The target was the acyl carrier protein from Kordia.

Target sequence: MNNNQNLLKEKIAKVLTEVLSRNVQPNELTNEVDLINEIGLNSLQFLEFILEVENEFDIEIDVGNLDLRYFKKYMYLEKFISECIAEK

Starting minibinder sequence: SEYEREVRRLIREAEDIKRRLEREEARGGPGVVELLRELKDVIREIFDVLAAAGDPELAEKYRRELRRRL

The predicted pose of the binder on its target:
């Protein structure tokens, strides 16, 4: 696990904490964790999450490129965000 | 305040887009992605207005209201 991946996970946990108004630790974000059913992102909160990720990383995310299945496994969501960061 | 008036207007706009989105999803129409983009843009504008107001308690109030309505 490298420093860039650790920093990304820490920032994503920070965003989830703000959106959910509860403490989300980076160690809860295992590769397989379901962000909807286990972490608890619901309909509007997923849009709030996307907007806060855009602010945190200074990127723009087109929701047309976003597959809701990415929220079913953290590794998919992390990969998608990492790709958006690389493209800015 | 002018900020609160603008935020309430934008929340009503977001609710309208959400209802249109639900209808488009139910009929399997091709407009779902564009309505999602519109909804995201309106929510971004709400956050921008709340940031400009510079009042964290106000921002928390209206973010909670938005979550409740949508």
């Amino acid at each position: 696990m490298n420093n860039n991946q650790n920093l990304l996970k820490e920032k994503i946990a920070k965003v989830l904490t703000e959106v959910l108004s509860r403490n989300v630790q980076p160690n809860e974000l295992t590769n397989e964790v379901d962000l909807i059913n286990e972490i608890g992102l619901n309909s509007l909160q997923f849009l709030e999450f996307i907007l806060e990720v855009e602010n945190e990383f200074d990127i723009e995310i087109d929701v047309g490129n976003l597959d809701l299945r990415y929220f079913k496994k953290y590794m998919y969501l992390e990969k998608f965000i990492s790709e958006c960061i690389a493209e800015k | 305040s002018e900020y609160e008036r603008e935020v309430r207007r934008l929340i009503r706009e977001a609710e309208d887009i959400k209802r249109r989105l639900e209808r488009e999803e139910a009929r399997g129409g091709p407009g779902v992605v564009e309505l999602l983009r519109e909804l995201k843009d309106v929510i971004r504008e709400i956050f921008d207005v709340l940031a400009a107001a510079g009042d964290p308690e106000l921002a928390e109030k209206y973010r909670r209201e938005l979550r409740r309505r949508l």

Every structure and every effect on binding described here was computed, and none was measured.

## Trial 1: Position 43

The first mutation, I to D at position 43 in the binder's second helix, was predicted to be very harmful. I43 had rested against the target's L47 and L51, and with aspartate there the binder could no longer be placed reliably on the target. Burying a negative charge against two leucines probably cost too much, since they offer nothing to replace the water it gives up. The starting design remained the template, the design on which the next mutation was made.

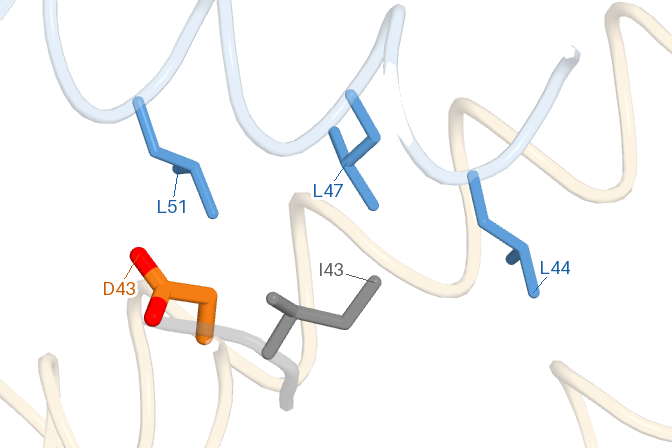
I to D at position 43 near target L44, L47 and L51, with the old side chain gray, the new one orange and the target's residues blue. Dashes in these pictures mark polar contacts in a single prediction; only those that persist from model to model count as bonds in the text.

## Trial 2: Position 33

Changing V to P at position 33, also in the second helix, was predicted to be helpful. Valine had only grazed the target's V63 and G64, whereas proline sat against G64. The binder's R37 also shifted from target V63 to G64, and its R67 stopped packing against target E48. Glycine has no side chain, so a compact, rigid ring may fit well against its exposed backbone. This variant became the template.

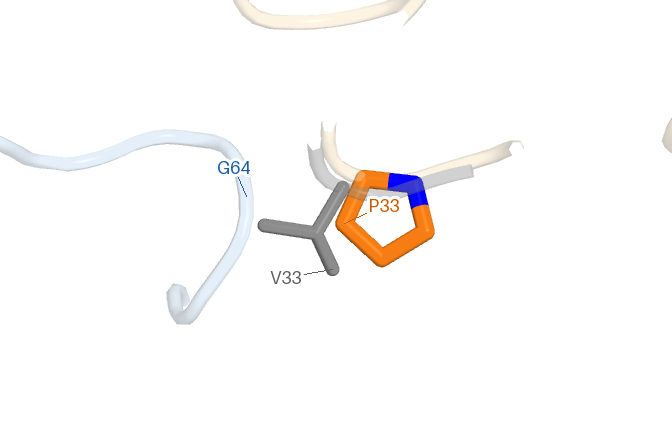
V to P at position 33, beside target G64.

## Trial 3: Positions 33 and 44

Together, P to N at position 33 and R to T at position 44 were predicted to be very harmful. N33 kept the contact with target G64 and added hydrogen bonds to the backbone of target V63 and L66, but the short T44 hardly reached target L51, where arginine had packed.

Elsewhere, the binder's L36 and K40 gained packing contacts, while its K40 and R67 lost hydrogen bonds to the target backbone at I61 and V19. The gains apparently did not cover the losses, though neither mutation could be blamed alone. Both were dropped.

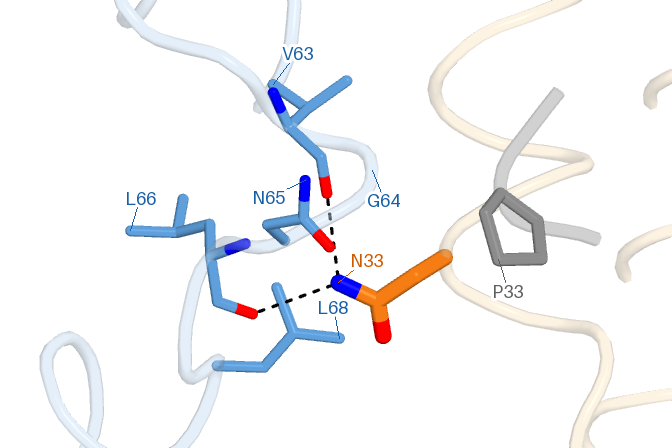
P to N at position 33, with target V63, G64, N65, L66 and L68.

## Trial 4: Positions 37 and 67

R to K at position 37 and R to K at position 67 came next, and the pair was predicted to do serious harm. K37 still touched target G64, and K67, in the third helix, still reached target L44 and the backbone of V19. However, the arginines' salt bridges to target D62 and E48 both vanished. Lysine carries the same charge, but it probably lacked the reach or hydrogen-bonding geometry that these pairings needed. The template kept both arginines.

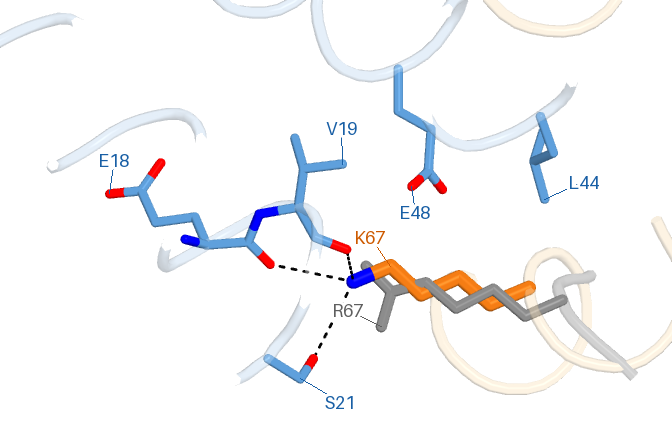
R to K at position 67, near target V19, L44 and E48.

## Trial 5: Positions 43 and 70

Combining I to V at position 43 with L to I at position 70 was predicted to be harmless, with no clear gain. V43 held on to target L44 and L51 but lost L47, which the binder's K40 picked up. At the end of the binder, I70 leaned on target L44 as leucine had. These sites seemed to tolerate modest changes of shape that kept them hydrophobic. The template stayed as it was.

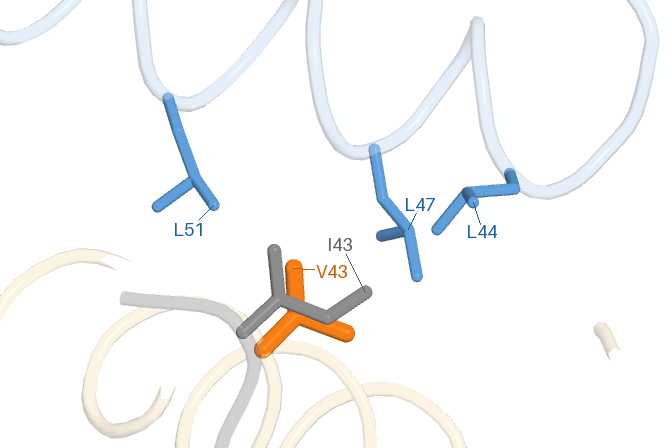
I to V at position 43, facing target L44, L47 and L51.

## Trial 6: Position 37

On its own, R to L at position 37 was predicted to be very harmful. Arginine had formed a salt bridge with target D62 and lain against G64. Leucine gave up both for a contact with target V63. A small hydrophobic contact was probably a poor trade for the charge pair, and R37 stayed in the template.

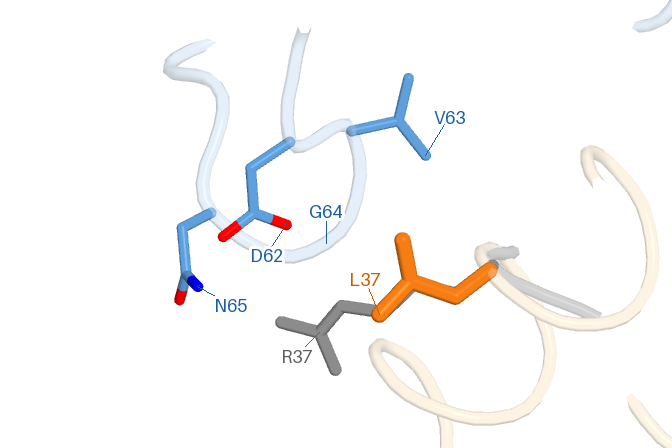
R to L at position 37, alongside target D62, V63, G64 and N65.

## Trial 7: Position 67

The mutation of R to H at position 67 was predicted to help. Arginine had touched target L44, made a salt bridge with E48 and hydrogen-bonded to the backbone of V19. Histidine let go of V19, nestled against target L44, Q45 and E48, and replaced the salt bridge with a hydrogen bond to E48. Its ring may have fitted this helical surface more closely while still giving the glutamate a polar partner. H67 joined P33 in the template.

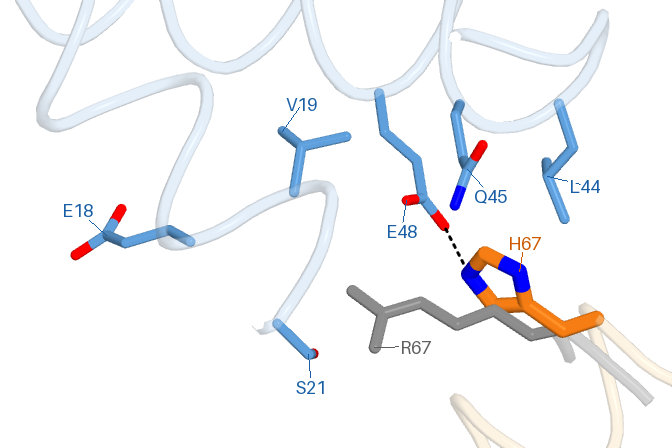
R to H at position 67, with target V19, L44, Q45 and E48.

## Trial 8: Position 33

For P to L at position 33, the predicted effect was very harmful. Leucine lay against target G64 just as proline had, so the contacts did not explain the result. Proline's small size or its restraint on the backbone may have mattered. It was retained.

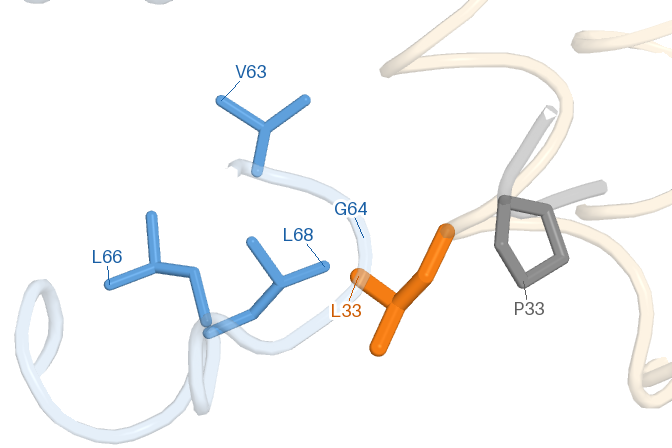
P to L at position 33, near target V63, G64, L66 and L68.

## Trial 9: Positions 40 and 63

Pairing K to N at position 40 with R to W at position 63 was predicted to be severely harmful, and left no dependable model of the complex. K40 had done several jobs: it packed against target L51 and V63, formed a salt bridge with E54 and hydrogen-bonded to the backbone of I61. The binder's R63 had no stable contact in this template.

Asparagine is short and uncharged, which made the loss of K40 the likelier cause, but the bulky tryptophan could also have interfered. Neither mutation was kept.

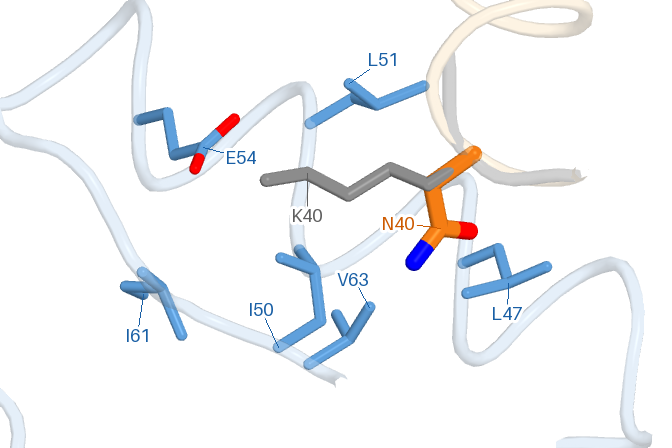
K to N at position 40, with the variant laid onto the template's pose near target L51, E54, I61 and V63.

## Trial 10: Positions 33 and 67

P to I at position 33, made along with H to E at position 67, was predicted to be very harmful. I33 only brushed target V63 and G64. E67 lost histidine's packing and hydrogen bond, and put a negative charge close to the target's E48. The binder's I43 and F47 also lost contacts with target L44 and E48, respectively. Charge repulsion and looser packing were both plausible causes, and the trial could not separate them. The template was unchanged.

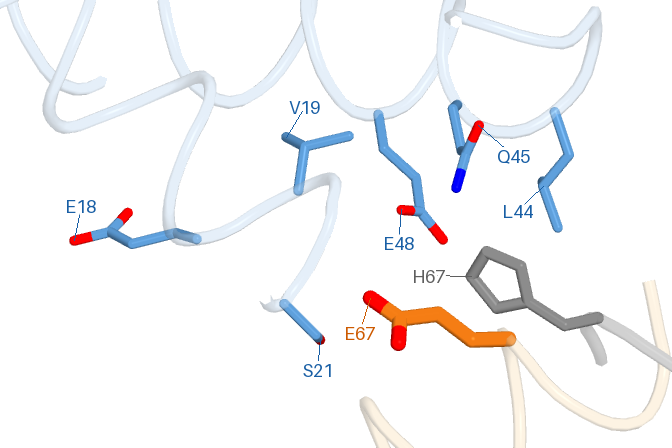
H to E at position 67, beside target L44, Q45 and E48.

## Trial 11: Position 37

Mutating R to F at position 37 was predicted to do substantial harm, and the change was discarded. The ring lost arginine's contacts with target D62 and G64 and scarcely met V63, while the binder's I43 came away from target L44. Lysine, leucine and phenylalanine had now all failed to pair with D62, each in a variant with much poorer predicted binding, which suggested that this salt bridge mattered.

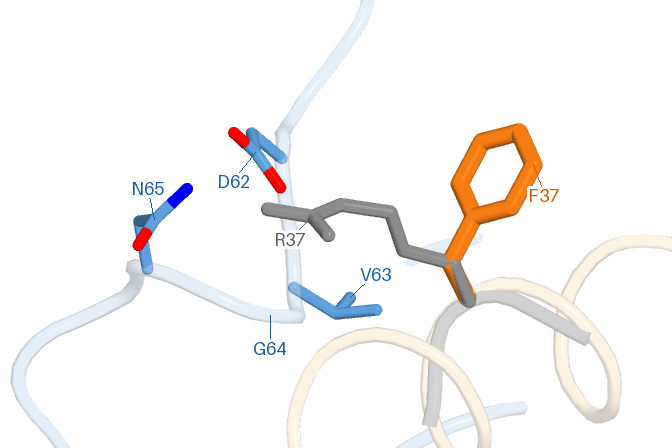
R to F at position 37, with target D62, V63, G64 and N65.

## Trial 12: Positions 7 and 67

This trial joined V to A at position 7 with H to R at position 67, a combination predicted to be harmful. Position 7, in the binder's first helix, made no lasting target contact with either residue. R67 touched target L44, formed a salt bridge with E48 and hydrogen-bonded to S21, but lacked histidine's packing against Q45 and E48.

The binder's R63 gained a salt bridge to target E52, and its I43 lost target L44. The added charge pairs may not have made up for the lost packing. The template kept V7 and H67.

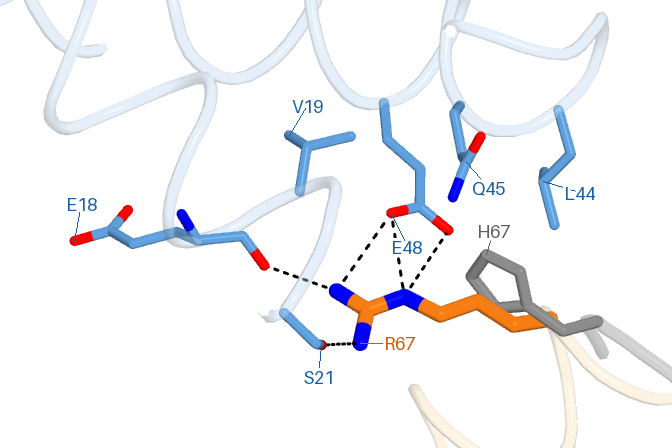
H to R at position 67, near target S21, L44, Q45 and E48.

## Trial 13: Position 61

K to R at position 61 was predicted to be harmless, leaving the design about where it had been. Neither side chain engaged the target consistently from this site in the third helix, and the charge was preserved, so there was little reason to expect a difference. The mutation was not carried forward.

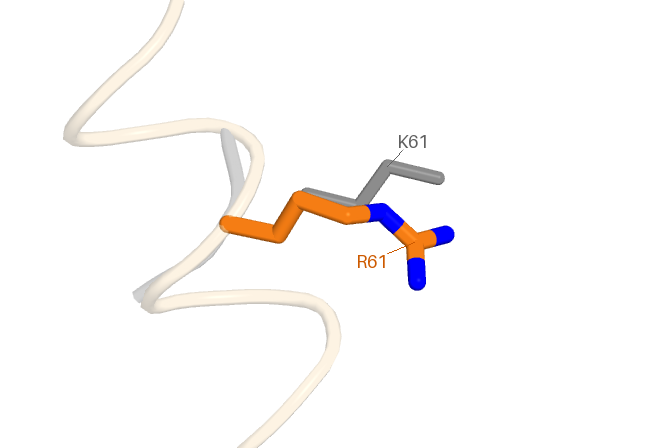
K to R at position 61, with no target residue close enough to be drawn.

## Trial 14: Position 36

The predicted effect of L to I at position 36 was neutral. Leucine had reached from the second helix to target L47 and V63, while isoleucine reached only V63. The binder's H67 also stopped packing against target E48. Evidently not every modelled contact carried much weight. L36 remained in the template.

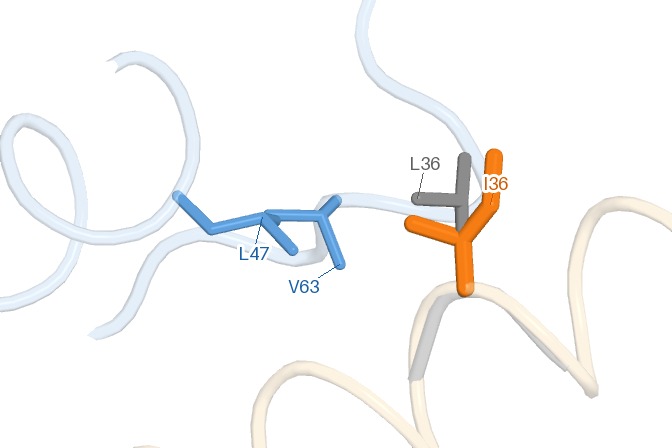
L to I at position 36, next to target L47 and V63.

## Trial 15: Positions 7 and 47

Made together, V to A at position 7 and F to M at position 47 were predicted to be helpful. A7, like valine before it, had no stable contact with the target. In the second helix, F47 had lain against target E48 and L51, and methionine instead lay against L51 and E52. A flexible side chain may follow this surface better than a rigid ring, although this trial alone could not divide the credit. Both mutations entered the template.

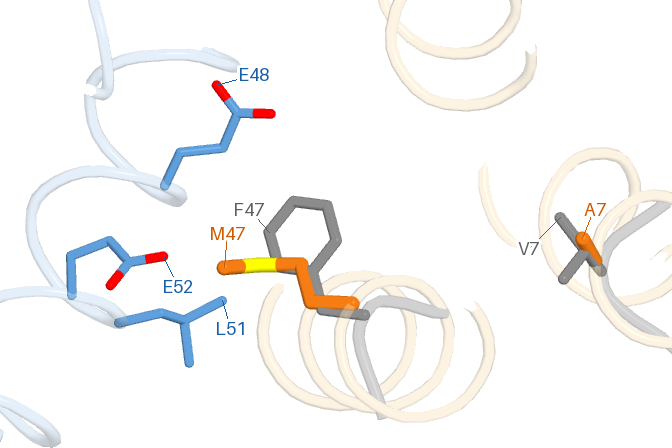
F to M at position 47 and V to A at position 7, with target E48, L51 and E52.

## Trial 16: Position 67

Tried alone on the new template, H to R at position 67 was predicted to be very harmful. Arginine kept the contact with target L44 and exchanged histidine's packing and hydrogen bond at E48 for a salt bridge. It also hydrogen-bonded to the backbone of target V19, while the binder's R63 lost its own bond there. The two arginines may have competed, and histidine's close fit again seemed worth more than a charge pair. H67 stayed.

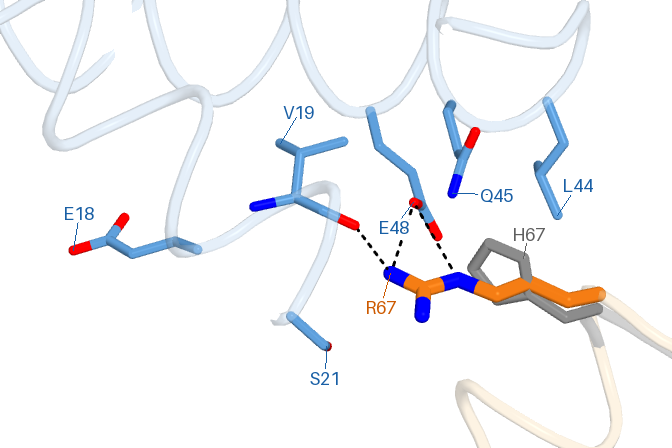
H to R at position 67, alongside target V19, L44 and E48.

## Trial 17: Position 44

Swapping R to K at position 44 was predicted to be harmless but brought no advantage, so the template kept arginine. Both residues rested against target L51. The useful part here was probably the long hydrocarbon stem that they share, which the threonine in trial 3 had lacked.

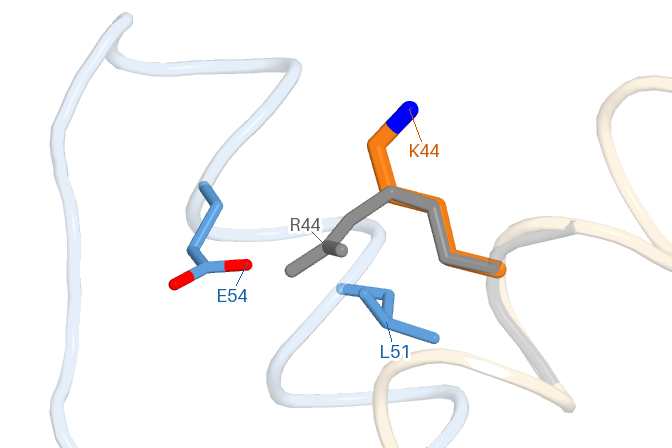
R to K at position 44, near target L51 and E54.

## Trial 18: Position 47

With A7 left in place, M to F at position 47 was predicted to be harmful. Phenylalanine kept target L51 but traded E52 for E48, and the binder's R63 lost both its salt bridge to target E48 and its hydrogen bond to the backbone of V19. The ring may have crowded that arginine out of position. Because only position 47 changed, this result pointed to methionine as a source of the gain in trial 15. M47 was retained.

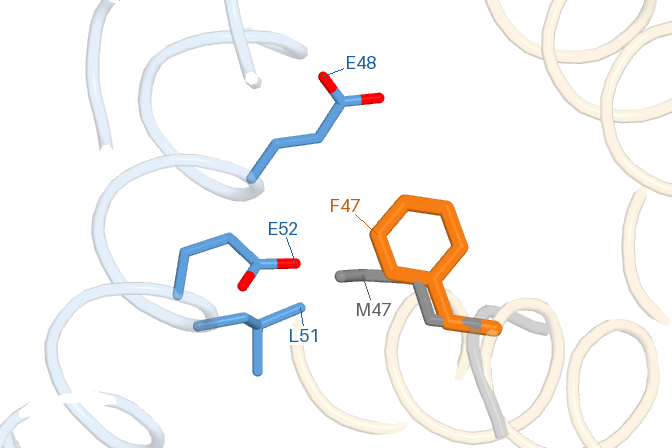
M to F at position 47, facing target E48, L51 and E52.

## What this target wanted

The best design overall came from trial 15 and was predicted to bind far better than the start, with a confidently modelled interface. It carried V to A at position 7, V to P at position 33, F to M at position 47 and R to H at position 67.

Final sequence: SEYEREARRLIREAEDIKRRLEREEARGGPGVPELLRELKDVIREIMDVLAAAGDPELAEKYRRELHRRL

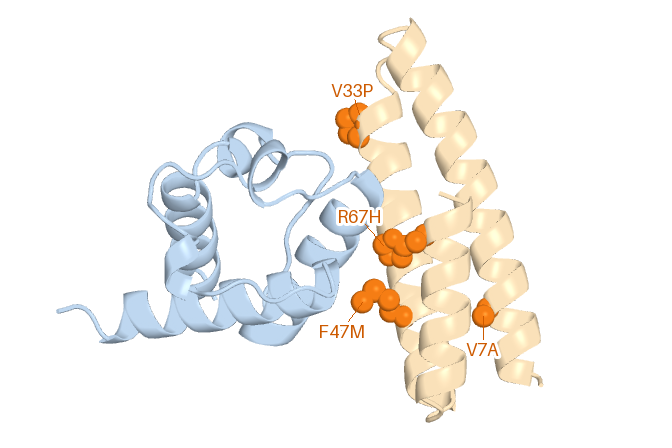
The whole final complex, with the target pale blue, the binder pale orange and the side chains that differ from the start shown as orange spheres.

The predictions favored hydrophobic cover for the target's L44, L47 and L51, supplied by the binder's L39, I43, M47, L66 and L70. Methionine was preferred to phenylalanine at position 47, while similar aliphatic residues were tolerated at positions 36, 43 and 70. At binder position 44, a long arginine or lysine served about equally well.

Around that patch, the predictions were more selective. They favored proline at position 33 against target G64, arginine at 37 to pair with target D62, and histidine at 67 to pack against target L44 and E48 and hydrogen-bond to the latter. The binder's K40 linked to target E54 and the I61 backbone, and its R63 to target E48 and the V19 backbone, suggesting a need for long, positive side chains, though these two were only mutated together. A7 showed no benefit of its own.

The changes to avoid, according to the predictions, were a negative charge among the target's leucines or, probably, beside its E48, any of the tested replacements for the binder's P33 and R37, and giving up the histidine at position 67 for the sake of a salt bridge.